The target is thiopurine S-methyltransferase from Gammaproteobacteria.

Target sequence: MDAQFWHDRWLANQIGFHQSDVNNYLQQYSAQWQLEKGQVIFVPLCGKSLDMLWLLDQGYRVIGIELSAIAVESFFVENKLIPTIRHEGHFTRWMLDELEIWCGDFFDLDPELLPTVHAVYDRAALIALPPEMRPRYQQHLARFLTQGAKELLITLDYPQSLISGPPFAVAEKEVLTLCETQFTVESLSRIELACDNGKFRQAGVQQWTEQVFLLTRL

Starting binder sequence: SRERERLEEQIYELLYELMDRIIAEEDEETGQVIRSYFMQLFRALAEGESIEGYRALIAEVREYLAQ

A model of the two together, with the target as the first chain:
């Protein structure tokens, strides 16, 4: 499929949806990956994120992984895409040209099953995990990247005692601890914002902090 | 099997017909029905439905599209 196909899908999605549905930090900081068109971005715990369509429109190949069959099904239905679906061990692979979504458990995914991954986009993945799972998650994720490859990580911070999550609070100190042996960590942005989530506001979270990191594999 | 492959080809034909329908559809309730059929067809492909299950689902979607 050529770039026009993804561009047309991107435009159709913009007409039918609000322009702000794609994460602003992704749009602002994706150049920090320093990738060429056609290189591979891995999106763990991708859900039905519209960020994947934006990445495809930028000319990247996208490989996502998502546990929820309903989320994967909904992604293709809502975006009016018809994939080829194939079984692969414990996974199903949902493929449409430059897009490939693996439906199954991220912890069961062997990096050797994927082509070379040139970058990682982590939004709503790390912060979806309870504290005890985060070290295993980050260690497993690191196996997908070779030395010098980069991850864009977006986190949320708020008083965790007010509400348990998900999404969870993952402060900068924890990011440093999770990543210290396998990545360098650079903070690209830190912004305190009014919380716009009703459940969190009802629990007393009036403001929260969004932070963006660039991780470079050692 | 060849029978499974033929039925899966029919499922893809139905997916494309449903796509044409939903692109033109303005009614929310009708759109929800069409999306439900997409979800059912995708799930059948992903889970590897029985031959009988494929036939039943194909017949149901064809009946809907014939309206």
């Amino acid at each position: 499929m050529d770039a026009q196909f993804w561009h047309d899908r991107w435009l159709a999605n913009q007409i039918g949806f609000h322009q702000s549905d794609v994460n602003n930090y992704l749009q602002q900081y994706s150049a920090q990956w320093q990738l060429e068109k056609g290189q591979v971005i891995f999106v763990p715990l991708c859900g039905k994120s519209l960020d994947m369509l934006w990445l495809l429109d930028q000319g990247y190949r996208v490989i996502g992984i998502e546990l929820s069959a309903i989320a994967v099904e909904s992604f293709f239905v809502e975006n009016k895409l018809i994939p080829t679906i194939r079984h692969e061990g414990h996974f199903t692979r949902w493929m449409l040209d430059e897009l490939e979504i693996w439906c199954g458990d991220f912890f069961d995914l062997d990096p050797e099953l994927l082509p070379t991954v040139h970058a990682v986009y982590d939004r709503a993945a790390l912060i979806a995990l309870p504290p005890e799972m985060r070290p295993r998650y980050q260690q497993h994720l690191a196996r997908f990247l070779t030395q010098g490859a980069k991850e864009l990580l977006i986190t949320l911070d708020y008083p965790q005692s007010l509400i348990s999550g998900p999404p969870f609070a993952v402060a900068e100190k924890e990011v440093l601890t999770l990543c210290e042996t396998q990545f360098t960590v650079e903070s690209l942005s830190r912004i305190e914002l009014a919380c716009d989530n009703g459940k969190f506001r009802q629990a007393g979270v009036q403001q929260w902090t969004e932070q963006v990191f660039l991780l470079t594999r050692l | 099997s060849r029978e499974r492959e033929r039925l899966e080809e029919q499922i893809y034909e139905l997916l494309y017909e449903l796509m044409d329908r939903i692109i033109a559809e303005e009614d929310e309730e009708t759109g929800q029905v069409i999306r439900s059929y997409f979800m059912q067809l995708f799930r059948a492909l992903a889970e590897g439905e029985s031959i009988e299950g494929y036939r039943a689902l194909i017949a149901e979607v064809r009946e809907y599209l014939a309206q």

All structures and outcomes described here were computed, not measured.

The first variant carried G48R, at a binder loop glycine that only grazed the target's His87. It was predicted to bind far more tightly and became the current lead. Arg48 lay against His87 and hydrogen-bonded to it, although binder Met39 lost contact with target Ser74. The gain probably came from supplying a side chain that could engage the histidine ring.

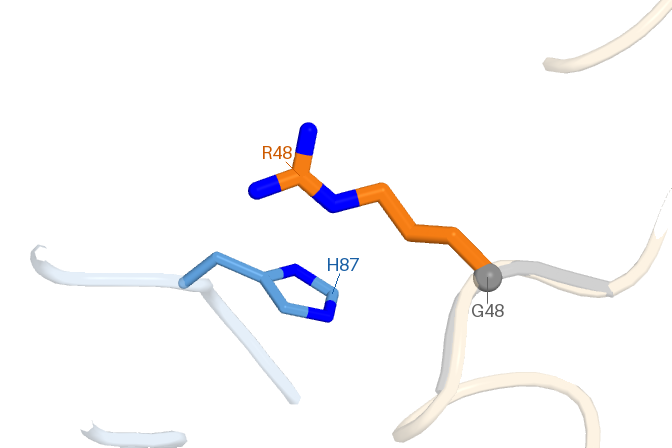
G48R beside target His87, with the old residue in gray, the new side chain in orange and the target in blue. In every panel, a dashed line is a polar contact in that particular model; some don't hold up in repeat predictions, and the text doesn't count them.

M19F+I23H changed two residues in the binder's first helix: Met19, which rested on target Lys80 and Ile82, and Ile23, which scarcely reached Lys80. The modelled interface deteriorated sharply. Phe19 kept both of methionine's partners and His23 settled against Lys80, so the contacts do not explain the loss. A rigid ring may have fitted less well than a flexible chain, but neither edit was tested alone.

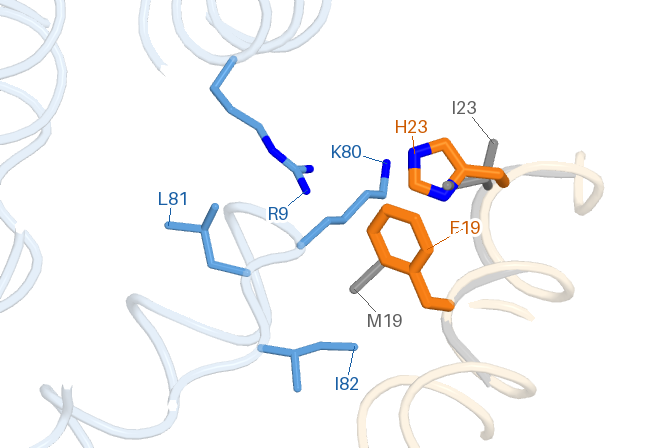
M19F+I23H with target Arg9, Lys80, Leu81 and Ile82.

M19Y replaced only the methionine lying across target Lys80 and Ile82. This variant was predicted to bind much more weakly than the current lead. The binder adopted a different pose, in which Tyr19 met target Ile70 and hydrogen-bonded to Ser74. The shift suggests that the original arrangement did not readily accommodate an aromatic ring here.

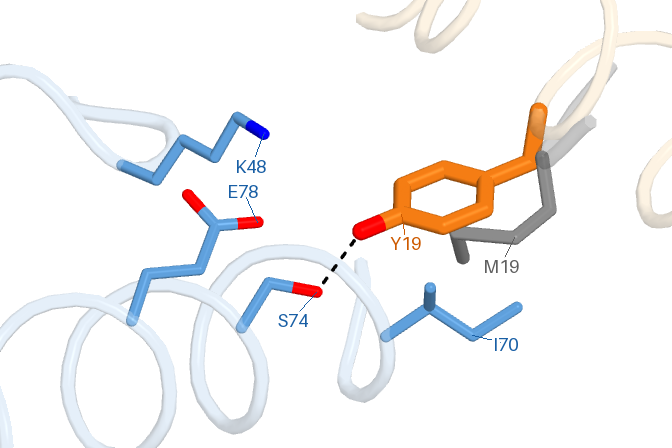
M19Y, with the old binder superimposed on the new pose, near target Lys48, Ile70, Ser74 and Glu78.

Y12D+L15R+M19D altered three binder residues gathered around target Ile82. Tyr12 also hydrogen-bonded to the target backbone at Pro83 and Ile85, and Met19 touched Lys80. The combination was predicted to be severely damaging, and the binder could not be placed reliably. Surrounding an isoleucine with charges would probably cost hydration without offering salt bridges in return.

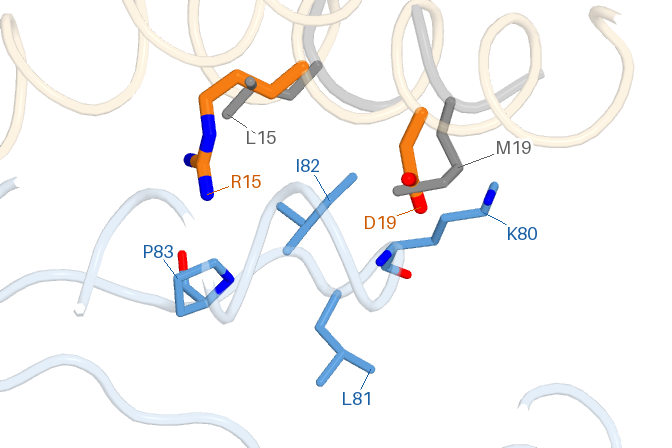
M19D and L15R, superimposed on the earlier pose, with target Lys80, Leu81, Ile82 and Pro83.

L15V+M39H+A46L involved both contacting helices. Binder Leu15 lay against target Ile82, Met39 against Glu73 and Val77, and Ala46 made a backbone hydrogen bond to His87. Predicted binding was far weaker, with no dependable pose from which to read new contacts. Shorter reach at position 15, polarity at 39 or crowding at 46 could each have contributed.

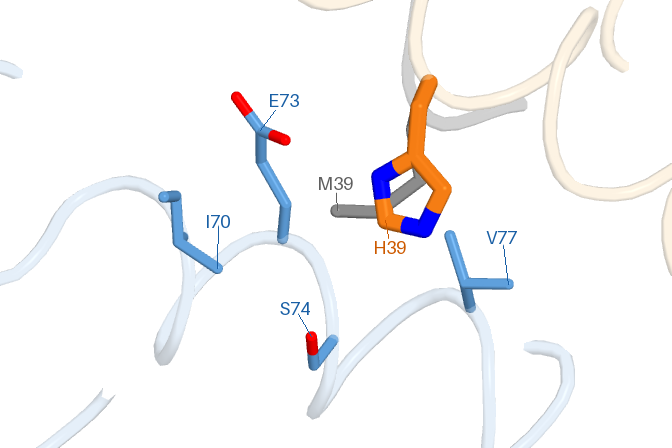
M39H with target Ile70, Glu73, Ser74 and Val77.

In L15V+Y16V, valines replaced two binder neighbours that both leaned on target Ile82. The modelled interface deteriorated greatly, leaving the binder's position uncertain. Valine is short and branches close to the backbone, which makes it a mediocre helix former. The pair may therefore have both uncovered Ile82 and unsettled the binder's first helix.

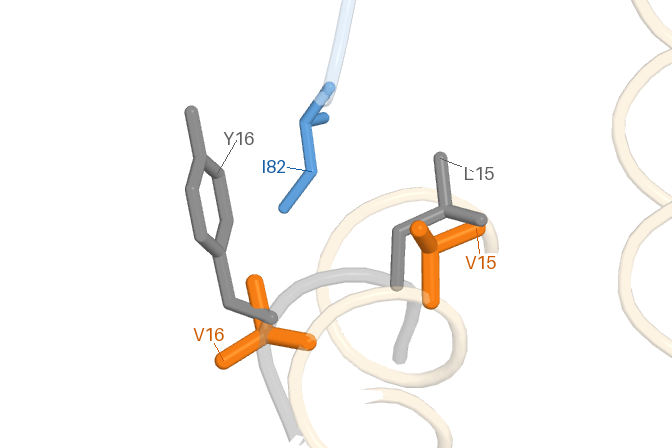
Y16V and L15V around target Ile82.

I22L+F38M changed binder Ile22, at the fringe of target Lys80, and Phe38, which sat on target Val77. The pair was predicted to be advantageous and joined G48R in the current lead. Leu22 now rested against Lys80, whereas Met38 only brushed Val77. Elsewhere, binder Met39 regained target Ser74 and binder Phe42 reached Ile82. Leucine may have suited the hydrocarbon stem of the lysine, or removing the ring may have let the second helix settle; the two effects were not separated.

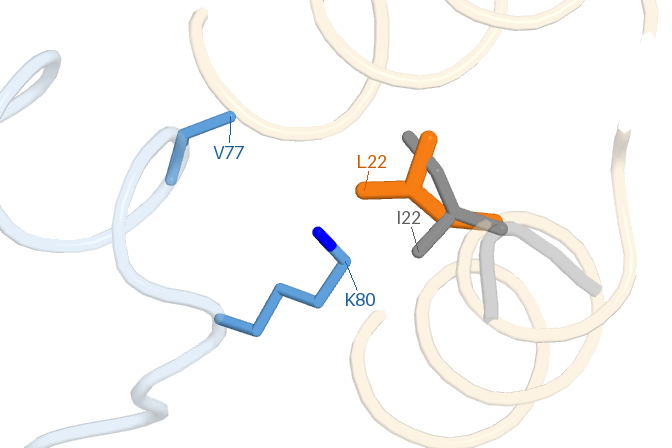
I22L beside target Val77 and Lys80.

Y16N+M19W+R43M replaced binder Tyr16 on target Ile82, Met19 on Lys80 and Ile82, and Arg43, which formed a salt bridge with Glu73. The variant was predicted to bind far more weakly, and no trustworthy pose emerged. The result fitted the earlier difficulty with rings at position 19, although reduced cover for Ile82 and removal of the positive charge were also plausible causes.

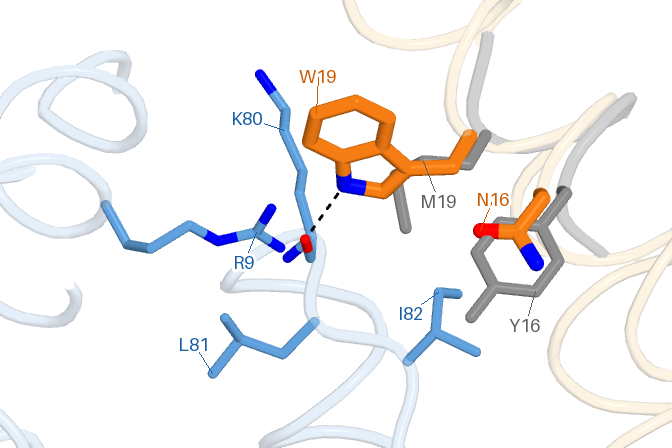
M19W and Y16N with target Arg9, Lys80, Leu81 and Ile82.

E25T+R48Q edited two binder loop residues. Glu25 had no consistent target partner, while Arg48 by now lay against target His87 without its hydrogen bond. The edits were predicted to be tolerated, with no clear gain, and were not carried forward. Gln48 also rested on His87, suggesting that this contact did not require a positive charge.

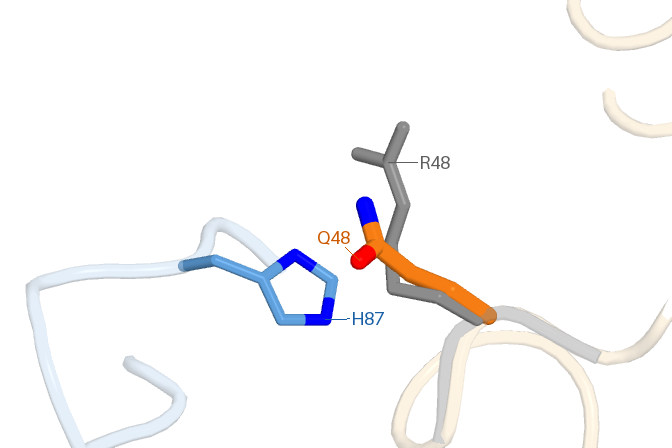
R48Q beside target His87.

L22D+R43Y exchanged the binder leucine touching target Lys80 and the arginine paired with target Glu73. The modelled interface fared about the same, and the current lead stood. Asp22 formed a salt bridge with Lys80, Tyr43 hardly reached Glu73, and binder Arg35 came close to the like charge of Lys80. One ion pair may have compensated for another, or neither may have contributed much.

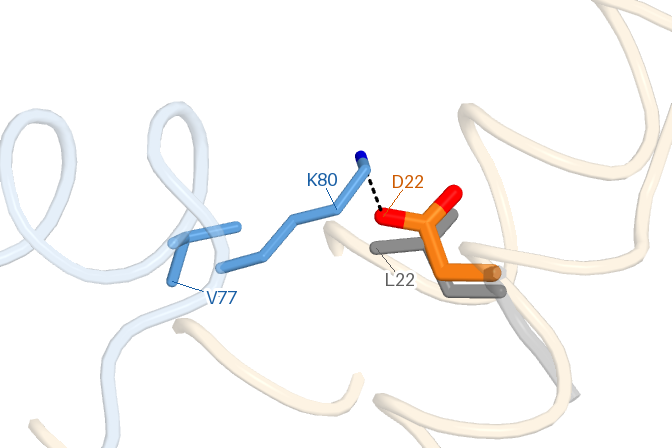
L22D with target Val77 and Lys80.

Y16M+M19R+R48T changed binder Tyr16 on target Ile82, Met19 on Lys80 and Ile82, and Arg48 on His87. The modelled interface improved, and all three edits entered the current lead. Met16 and Arg19 kept their predecessors' partners, and Thr48 hydrogen-bonded to His87. Binder Tyr12 gained contact with target Thr84, giving up Ile82 and its bond to the Pro83 backbone. Arginine's flexible stem can pack much as methionine does while leaving its charge in water, which may explain its acceptance. No single edit could be credited with the gain.

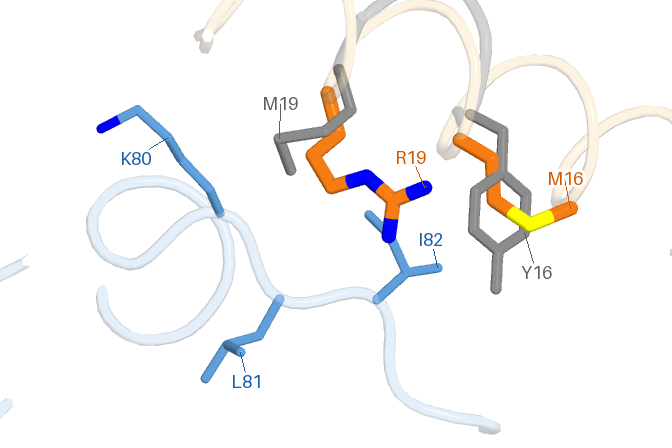
M19R and Y16M with target Lys80, Leu81 and Ile82.

R19P+R43A replaced two binder arginines, one spanning target Lys80 and Ile82 and the other paired with Glu73. The edits were predicted to be highly damaging, and the binding geometry was left unresolved. Proline was the likelier culprit, since it lacks the backbone hydrogen that a helix needs, and Arg43 had once been replaced without net cost.

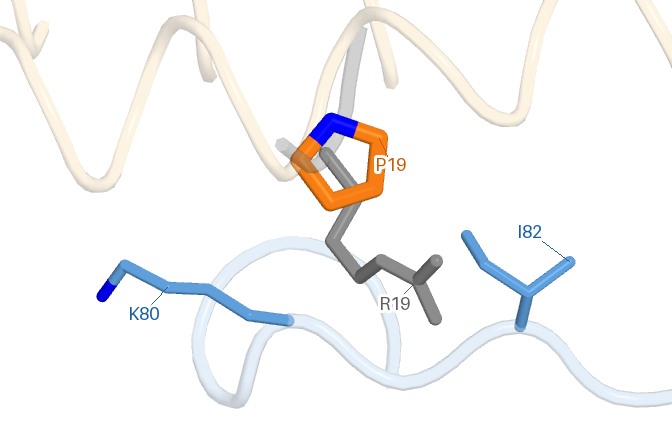
R19P, superimposed on the earlier pose, beside target Lys80 and Ile82.

M16Y+M39V restored tyrosine at a binder position touching target Ile82 and substituted the methionine that spanned target Glu73, Ser74 and Val77. Predicted binding was essentially unchanged, and neither edit was kept. Tyr16 again lay on Ile82, while Val39 only skimmed Glu73 and Val77. Unless the edits offset each other, extensive packing at position 39 appeared dispensable.

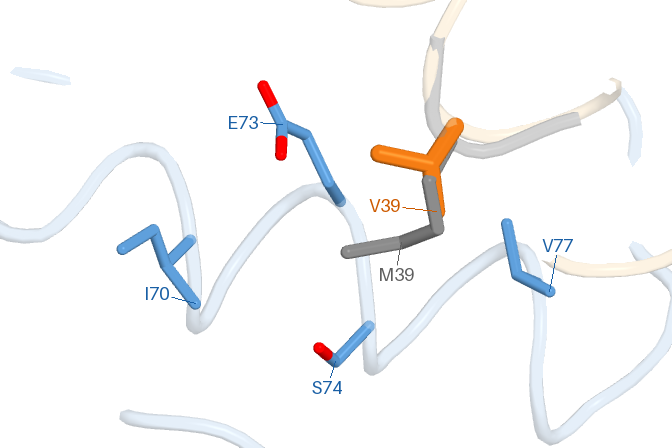
M39V with target Ile70, Glu73, Ser74 and Val77.

L15R+I23R+R43V altered binder Leu15 on target Ile82, Ile23, which now rested on Lys80, and Arg43 opposite Glu73. The variant was predicted to bind much more weakly and had no well-defined pose. Together with Arg19, the new arginines would have concentrated positive charge near the target's lysine. Repulsion, poorer nonpolar packing and the missing salt bridge could all have mattered.

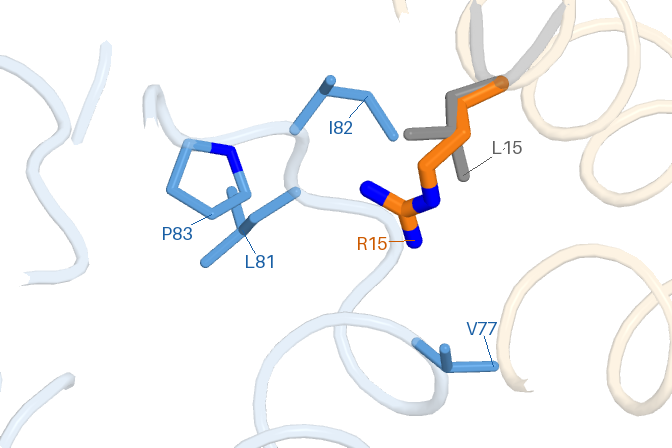
L15R, superimposed on the earlier pose, with target Val77, Leu81, Ile82 and Pro83.

R35Y+F42L lay in the binder's second helix. Arg35 touched target Val77, while Phe42 nestled among target Phe76, Val77, Ile82, Pro83 and Trp94. A steep deterioration of the modelled interface followed, and new contacts could not be assigned. Leucine probably filled this hydrophobic patch less completely than the phenyl ring had, though Tyr35 may have shared responsibility.

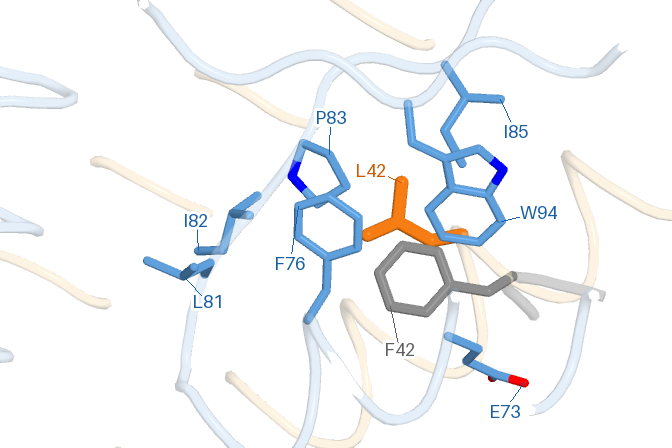
F42L among target Glu73, Phe76, Leu81, Ile82, Pro83, Ile85 and Trp94.

Y12W+L15Y+R43Y changed binder Tyr12, which touched target Thr84 and hydrogen-bonded to the Ile85 backbone, along with Leu15 on Ile82 and Arg43 on Glu73. The set was predicted to be strongly damaging, and no convincing placement was found. Because R43Y had been tolerated alongside L22D, suspicion fell mainly on the first helix. Tryptophan lacks tyrosine's hydroxyl, and a ring at position 15 may have crowded the target loop.

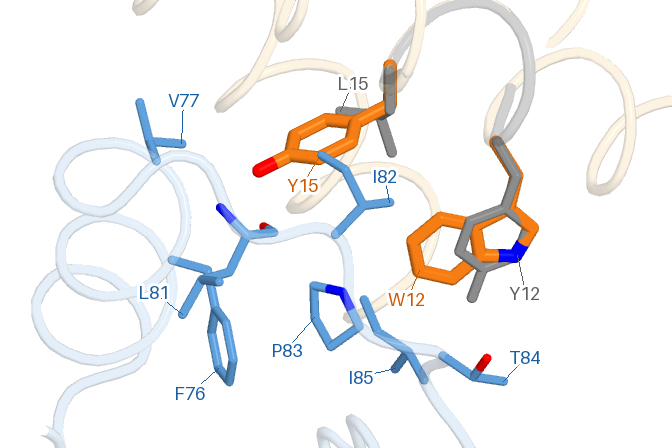
Y12W and L15Y, superimposed on the earlier pose, near target Phe76, Val77 and Leu81 through Ile85.

R6E+M39F+T48R edited binder Arg6, which had no lasting target contact, Met39 on target Glu73, Ser74 and Val77, and Thr48, hydrogen-bonded to His87. The combination was predicted to be tolerated but did not displace the current lead. Phe39 kept methionine's partners, and Arg48 lay against His87 in place of the hydrogen bond. Both sites seemed able to meet the target in more than one way.

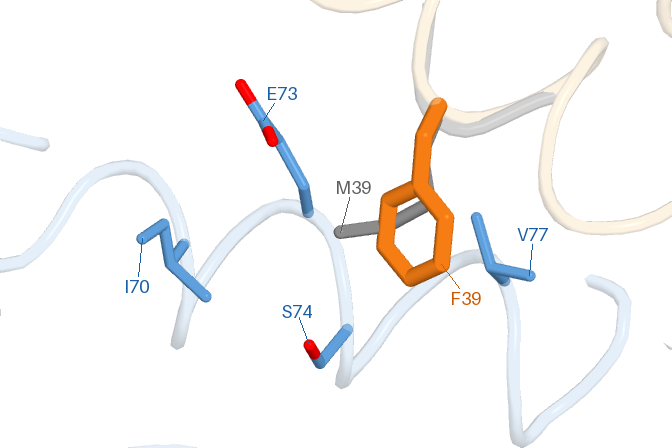
M39F with target Ile70, Glu73, Ser74 and Val77.

The best design overall carried Y16M+M19R+I22L+F38M+G48T relative to the start. It was predicted to bind far more tightly than the starting binder, with a confidently modelled interface.

Final binder sequence: SRERERLEEQIYELLMELRDRLIAEEDEETGQVIRSYMMQLFRALAETESIEGYRALIAEVREYLAQ

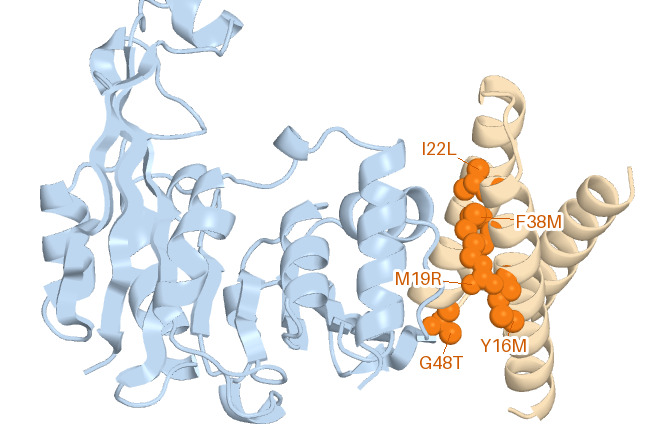
The final complex, with the target in pale blue, the binder in pale orange and side chains that differ from the start as orange spheres.

The predictions favor a binder that covers the target's nonpolar surface around Val77 and Ile82 and makes polar contacts at its edges. Binder Phe42 supplies the central ring, reaching target Phe76, Pro83 and Trp94 as well, flanked by binder Arg35 and Met38 on Val77 and Leu45 on Ile85. On the binder's first helix, the favored residues are tyrosine at 12 for bonding to the target backbone, leucine at 15 and methionine or tyrosine at 16 against Ile82, and a long, flexible methionine or arginine at 19. Binder Leu22 and Ile23 cover target Lys80.

At target His87, the models favor the backbone bond from binder Ala46 and a polar side chain at 48, whether threonine, arginine or glutamine, over glycine. Binder Arg43 pairs with target Glu73, and its replacement was tolerated only alongside a new salt bridge to Lys80. Position 39 is more permissive, accepting methionine, valine or phenylalanine. The predictions argue against rings, proline or aspartate at 19, replacing Tyr12 or Leu15, short side chains at 16, and shrinking Phe42. Of these warnings, only the one against tyrosine at 19 rests on an isolated edit.